User: A phenylalanine on a strand lies amid the binding site of this target, a DUF3846 domain-containing protein from Eubacteriales. How does my 93-residue minibinder meet it?

Target: MNNNMMTVLLVQPGKYPVEITMEDTLQELQKQVGGTIEIVYPWPDRSVGLVCHDEGKLLGLPLNRALPEIGDAIAGNFLLCGLCDTEDGGSLCSLPPDQMAYMKQHFREPHFFIESAEGVGYFRVTPKVYDNLMGKPKKKPSREQGER

Starting binder: MSLINELLEEWLEELGIDPKNPRIIAYLAIYLIYKYFDDPSEEIELEFFFIDNDDDDGEDETSTTADKINIAGMDIEEVVAEAKELIEEERKQ

Predicted complex (target, then binder):
């Protein structure tokens, strides 16, 4: 059986997005996401599907990128795919070149998250800074008592 | 969870506050970053964005936007001073 290939954008925690070519099968989608998938549509006017883990936060996958457009953040790897019409309804397909360029820039900088009871904060950082902030500190942490 | 998040959580418990103002969260997080890690400001400008939990009034037409807090050029003493002022303002309410 010949599977169609599609070119999509892979976004991973702490990394710049990368363009990849993959088969358009459920197995390959699940491989990239690391488990069972869901598809969300954060941008109604762009014909772009975001494929992510359907229970990523419950499984403790690291937060990847914030999506202020829907008031949420995505956990774990995600893919940005095109949406194409077929006689059987919509399907995932290659991300068109103009959307690829836009989304590469839009998601270029990794997000480093600060989680709180009131919501989710984040900084836009480079992969180098992300790795530093997620790794062991250069100095042992100490906290001053007078900072109340 | 990163060390920054652990330290911030402990610090907020010691202060006895549950800040409503995301600037407090931003300044405390930035202080911890500058104190315990190499100065990241040489790599990029630090801008903090915050997305509120959306459990209060449900799904209205108002779009969710992130608050933006620019800290480029602030030194650690300025960050601490701003955080203290904001914490005092919240406690008066």
């Amino acid at each position: 059986m010949n599977n169609n290939m599609m070119t999509v954008l892979l976004v991973q925690p702490g990394k710049y997005p990368v363009e990849i070519t993959m088969e358009d099968t459920l197995q390959e989608l699940q491989k990239q996401v690391g488990g069972t998938i869901e598809i969300v549509y954060p941008w109604p006017d762009r014909s772009v599907g975001l494929v992510c883990h359907d229970e990523g936060k419950l499984l403790g996958l690291p937060l990847n990128r914030a999506l202020p457009e829907i008031g949420d953040a995505i956990a774990g790897n995600f893919l940005l795919c095109g949406l194409c019409d077929t006689e059987d309804g919509g399907s995932l397909c290659s991300l068109p070149p103009d959307q690829m360029a836009y989304m590469k820039q839009h998601f270029r900088e990794p997000h480093f998250f600060i989680e709180s009871a009131e919501g989710v904060g984040y900084f836009r950082v480079t992969p180098k800074v992300y790795d530093n902030l997620m790794g062991k500190p250069k100095k042992k942490p100490s906290r001053e008592q007078g900072e109340r | 969870m990163s060390l920054i998040n652990e330290l911030l959580e402990e610090w907020l418990e010691e202060l006895g506050i549950d800040p409503k103002n995301p600037r407090i969260i931003a300044y405390l997080a930035i202080y911890l970053i500058y104190k315990y890690f190499d100065d990241p400001s040489e790599e990029i400008e630090l801008e903090f964005f915050f997305i509120d939990n959306d459990d209060d009034d449900g799904e209205d037409e108002t779009s969710t936007t992130a608050d933006k807090i620019n800290i480029a050029g602030m030194d650690i003493e300025e960050v601490v001073a701003e955080a203290k002022e904001l914490i005092e303002e919240e406690r008066k309410q």

Model: That is target Phe123, covered by binder Ala29, Ile30, Leu46 and Phe48. Beside it, a binder strand pairs with target Val120 and Tyr122. All structures and binding effects here are computed, not measured. Each variant is compared with the template, the best design so far.

User: Tell me plainly whether Phe50Ser helps or harms binding.

Model: It harms predicted binding badly. On the binder's strand, Phe50 lies across target Glu118, Gly119, Val120 and Gly121, whereas serine only grazes the last two. Glycines leave the backbone exposed, and a broad ring probably covers that surface much better.

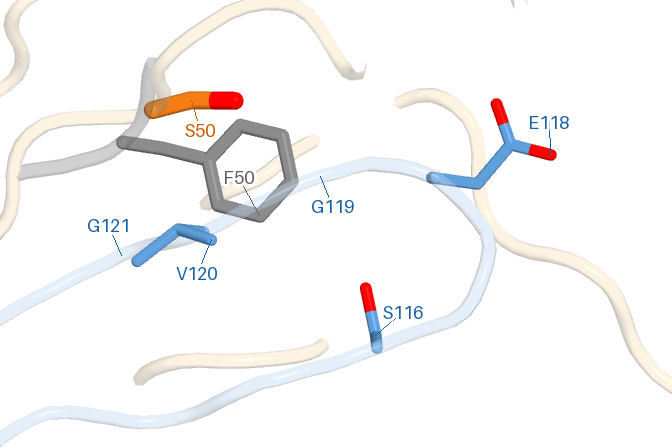
Phe50Ser, with the old side chain in gray, the new one in orange, and target Glu118 to Gly121 in blue. Each close-up shows one of several predicted models, with close polar atoms joined by dashes; the text follows the consensus of the predictions, so the two can differ.

User: Does Phe49Tyr strengthen or weaken the complex?

Model: Neither, in the prediction. Both rings at this strand position rest against target Tyr122 and Arg124. The hydroxyl adds a hydrogen bond to Arg124 without evident benefit, so the template keeps phenylalanine.

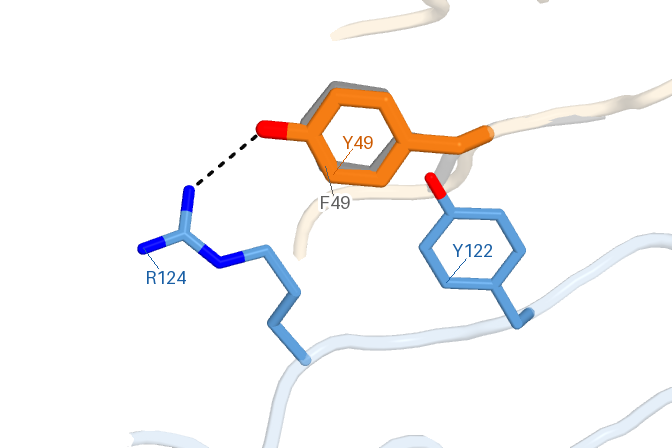
Phe49Tyr beside target Tyr122 and Arg124.

User: Thr64Tyr: good idea or bad idea for binding?

Model: Neither, really; predicted binding holds steady. The binder's loop threonine just brushes target Pro68, and tyrosine settles against it. The fuller contact seems to add little, and the substitution is not kept.

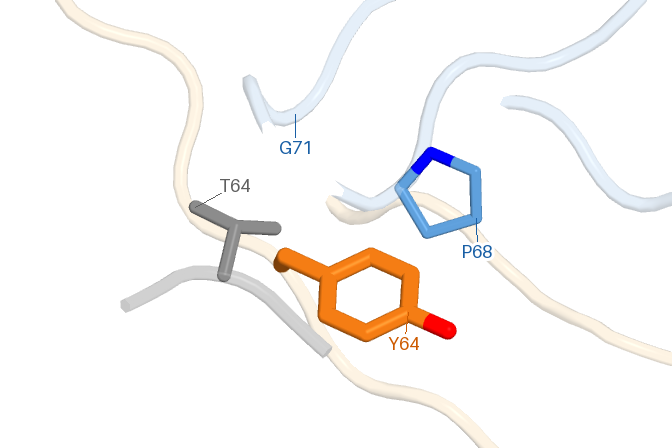
Thr64Tyr with target Pro68 and Gly71.

User: How does Glu14Phe affect recognition of the target?

Model: Predicted recognition suffers greatly. Glu14, on the binder's first helix, lightly touches target Arg143, while phenylalanine finds no steady partner. Losing a negative charge near arginine may matter, but so faint a contact hardly explains the size of the drop.

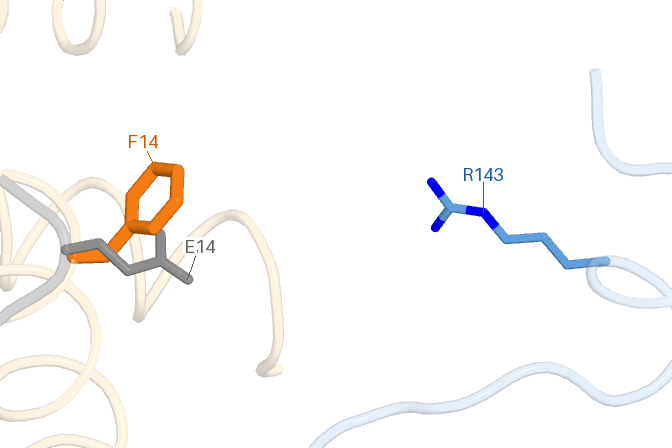
Glu14Phe with target Arg143.

User: Does Asn5Lys help or harm binding?

Model: It harms predicted binding severely. Asn5, on the same helix, hydrogen-bonds to the backbone of target Phe113 and Glu115 and leans on Ile114. The lysine variant cannot be placed reliably on the target, perhaps because a long, charged side chain fits poorly where an amide meets backbone.

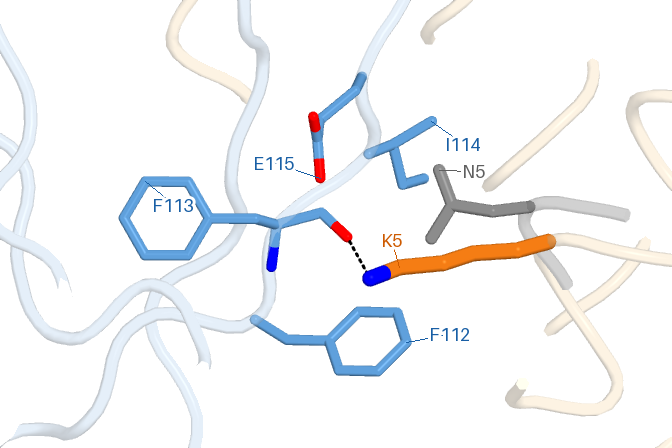
Asn5Lys with target Phe112 to Glu115.

User: Is the complex stronger or weaker with Ile33Asp?

Model: Much weaker, as modelled. Ile33, on the binder's second helix, rests against target Leu133. With aspartate, no trustworthy arrangement of the complex emerges. The likely cause is the cost of burying a charge against a hydrophobic surface.

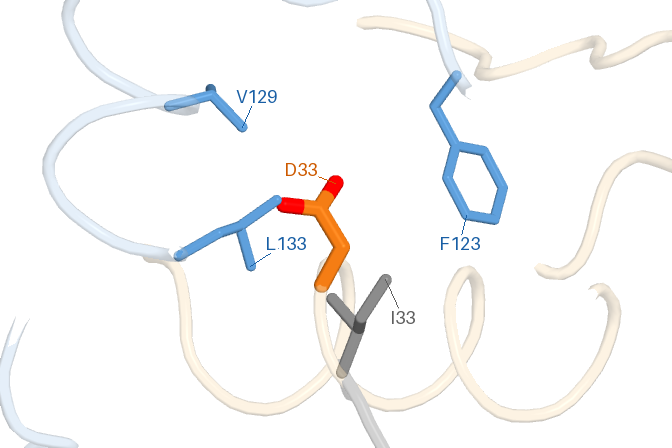
Ile33Asp laid onto the template's pose, with target Phe123, Val129 and Leu133.

User: Phe48Ile: good or bad for binding?

Model: Bad; predicted binding drops. From the binder's strand, Phe48 reaches target Ile114, Gly121, Tyr122 and Phe123, but isoleucine only skims the last two. Being hydrophobic is apparently not enough without the ring's reach.

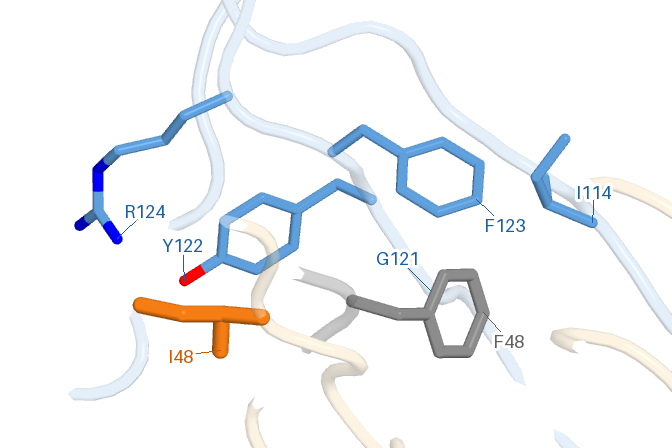
Phe48Ile among target Ile114, Gly121, Tyr122 and Phe123.

User: Help me understand what Asn53Met does to recognition.

Model: Predicted recognition looks essentially the same. This binder loop residue trades a hydrogen bond to target Ala117's backbone and packing against Glu118 for contact with Asp72, Gly119 and Val120. Its backbone bond to Glu118 survives. The exchange seems even, and asparagine stays.

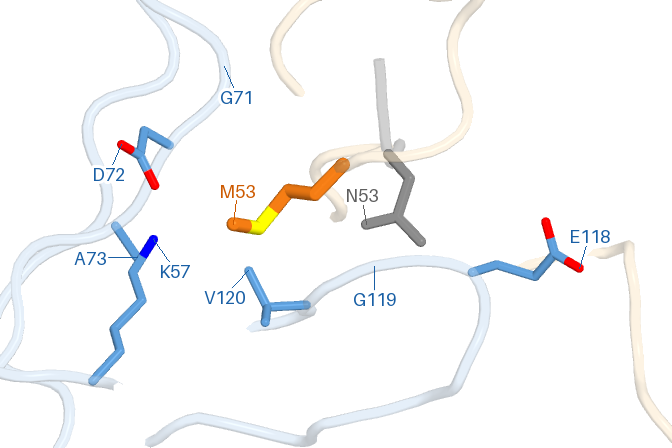
Asn53Met with target Asp72, Glu118, Gly119 and Val120.

User: Tell me whether Glu43Tyr helps or harms.

Model: Neither, by the prediction. The binder's loop glutamate has no lasting contact with the target, while tyrosine reaches target Val129. That extra contact appears to count for little, so the template is unchanged.

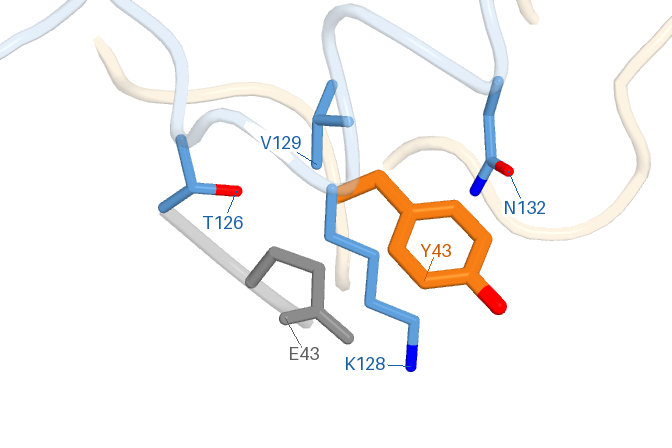
Glu43Tyr with target Thr126, Lys128, Val129 and Asn132.

User: Does Asn53Gln strengthen or weaken the complex?

Model: It does neither in the model, and is not kept. Glutamine gives up the bond to target Ala117 and shifts its packing from Glu118 to Gly119. Like methionine, it retains the backbone bond to Glu118, which may explain this position's tolerance.

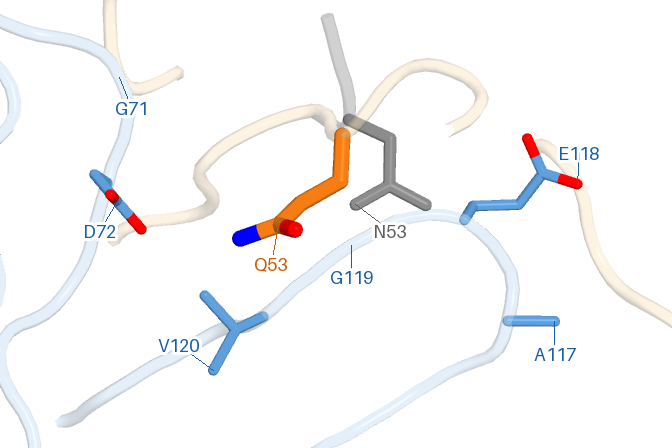
Asn53Gln with target Ala117, Glu118 and Gly119.

User: Asp38Ile: good idea or bad?

Model: Good; predicted affinity rises, and this variant becomes the template. The binder's loop aspartate lies against target Lys138, whereas isoleucine only brushes Lys138 and Leu133. Elsewhere, binder Asn53 gains contact with target Gly119, and binder Asp18 no longer sits near the like charge of target Glu118. Those shifts may help, but the local contacts do not explain the gain.

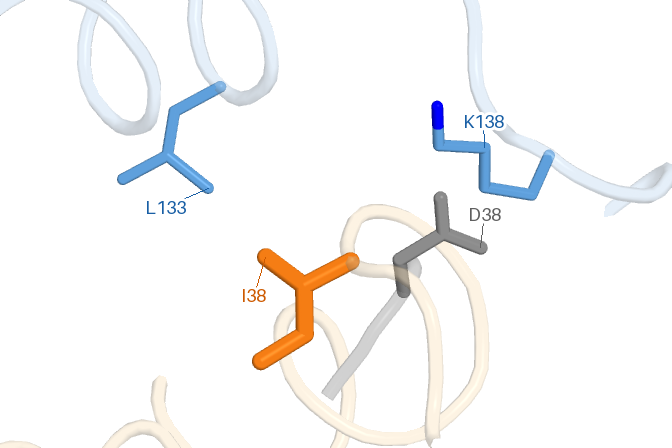
Asp38Ile with target Leu133 and Lys138.

User: What is the effect of Phe49Thr on recognition?

Model: Modelled recognition suffers. Threonine keeps both the backbone bond and the packing with target Tyr122, but loses Arg124. A flat ring can lie along an arginine side chain, and threonine is probably too short to replace it.

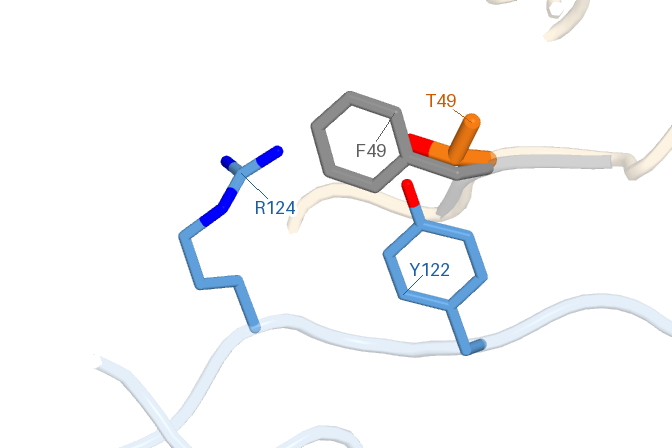
Phe49Thr beside target Tyr122 and Arg124.

User: On this template, does Phe48Ile help or harm?

Model: It harms predicted binding again. Isoleucine holds on to target Phe123 but loses Ile114 and Gly121. Binder Phe50 also loses its contacts with target Glu118 through Val120, suggesting that one ring helps seat the other.

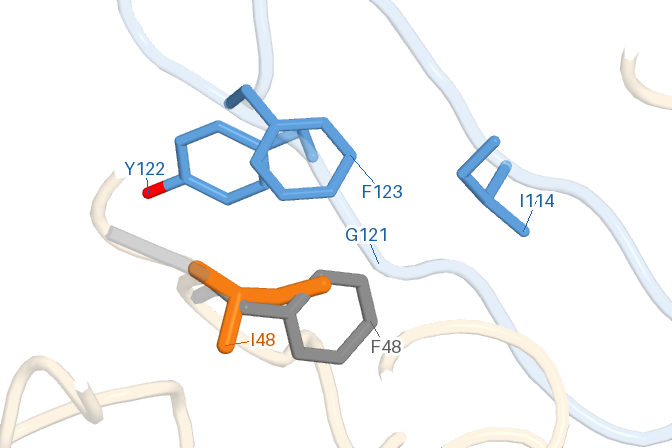
Phe48Ile with target Ile114, Gly121, Tyr122 and Phe123.

User: Does Phe49Asp make the complex stronger or weaker?

Model: Weaker, as computed. Aspartate keeps the contacts with target Tyr122 and replaces packing against Arg124 with a salt bridge. Since tyrosine is tolerated and threonine is not, an aromatic face seems worth more here than an opposite charge.

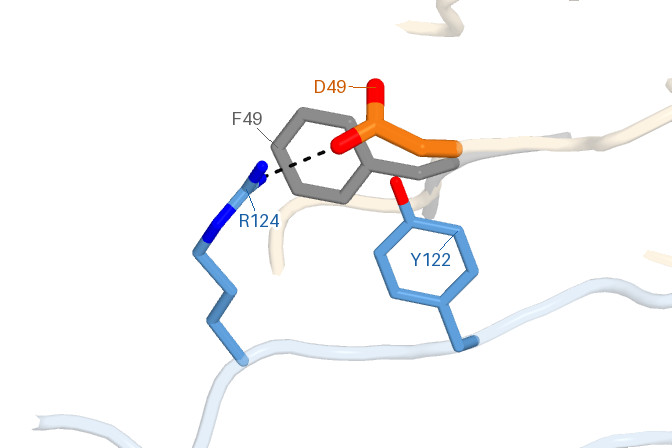
Phe49Asp beside target Tyr122 and Arg124.

User: Is Asn5Gln a good or bad idea for binding?

Model: A good one; predicted affinity rises, and it joins Asp38Ile in the template. Glutamine loses the hydrogen bond to target Phe113, but still bonds to Glu115's backbone and touches Ile114, and now packs against Glu115 too. Given the lysine result, extra length seems useful when the tip remains a neutral amide.

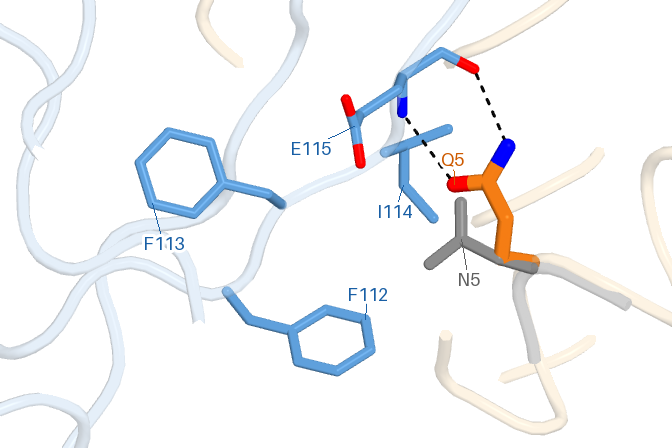
Asn5Gln with target Phe112 to Glu115.

User: I wonder how Ile51Leu affects recognition.

Model: Recognition is predicted to suffer. On the binder's strand, Ile51 fits against target Pro68, Gly71, Val120 and Tyr122. Leucine keeps Pro68 and the backbone bond to Val120, but otherwise packs against target Ala66 and Asp72. Binder Asn53 also loses its backbone bond to target Glu118. Isoleucine branches close to the backbone, which suits strands and may keep this one aligned.

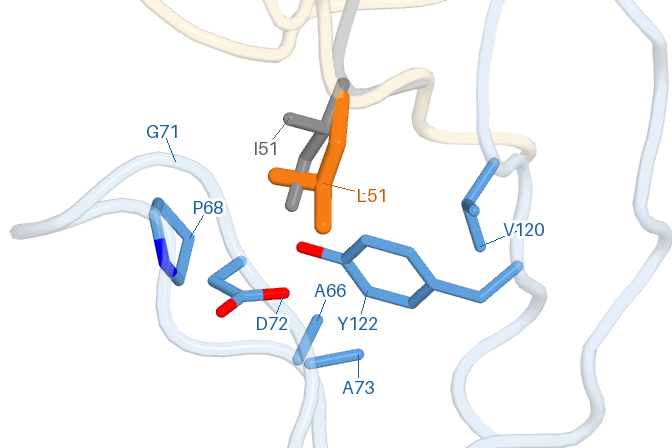
Ile51Leu with target Ala66, Pro68, Gly71, Asp72, Val120 and Tyr122.

User: With Gln5 in the binder, does Phe49Thr help or harm?

Model: It still harms predicted binding. Threonine again keeps target Tyr122 and loses Arg124, and binder Ile51 stops packing against target Val120. The template retains phenylalanine.

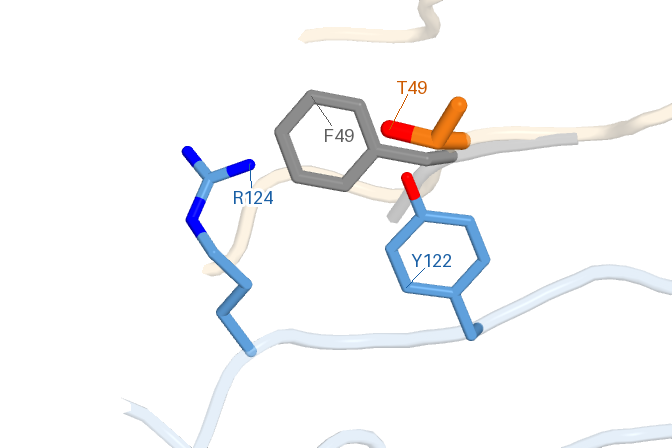
Phe49Thr with target Tyr122 and Arg124.

User: Which design comes out best overall?

Model: The Asn5Gln/Asp38Ile variant. It is predicted to bind far better than the starting design, and its interface is modelled with confidence.

Final binder: MSLIQELLEEWLEELGIDPKNPRIIAYLAIYLIYKYFIDPSEEIELEFFFIDNDDDDGEDETSTTADKINIAGMDIEEVVAEAKELIEEERKQ

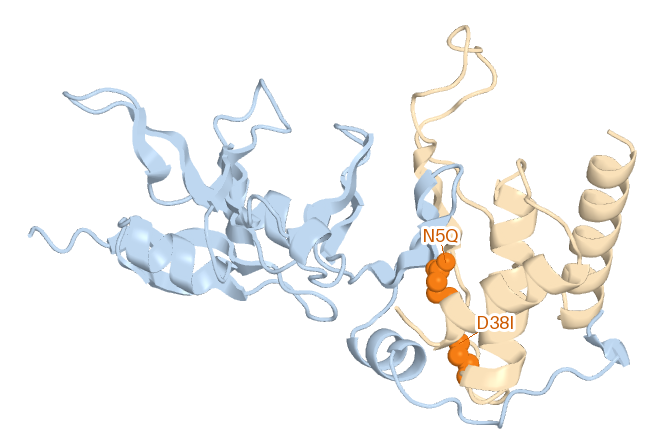
The whole final complex, with the target in pale blue, the binder in pale orange and the Asn5Gln/Asp38Ile side chains as orange spheres.

User: So what does this target want from a binder?

Model: The predictions favor a binder strand paired with target Val120 and Tyr122 and carrying large hydrophobic side chains. That means phenylalanine at 48 to span target Ile114 and Phe123, an aromatic ring at 49 along Arg124, phenylalanine at 50 over Gly119 and Gly121, and isoleucine at 51 against Pro68 and Tyr122.

Away from the strand, they favor a neutral amide at binder position 5, preferably glutamine, and a hydrophobic residue at 33 against target Leu133. They also prefer isoleucine to aspartate at 38, for unclear reasons, and keeping glutamate at 14, which forms a salt bridge with target Arg143 in the final model. Binder loop positions 43, 53 and 64 accept the substitutions tried without benefit.

They argue against shrinking the strand's rings, even in exchange for a salt bridge, and against leucine at 51, phenylalanine at 14, lysine at 5 or aspartate at 33.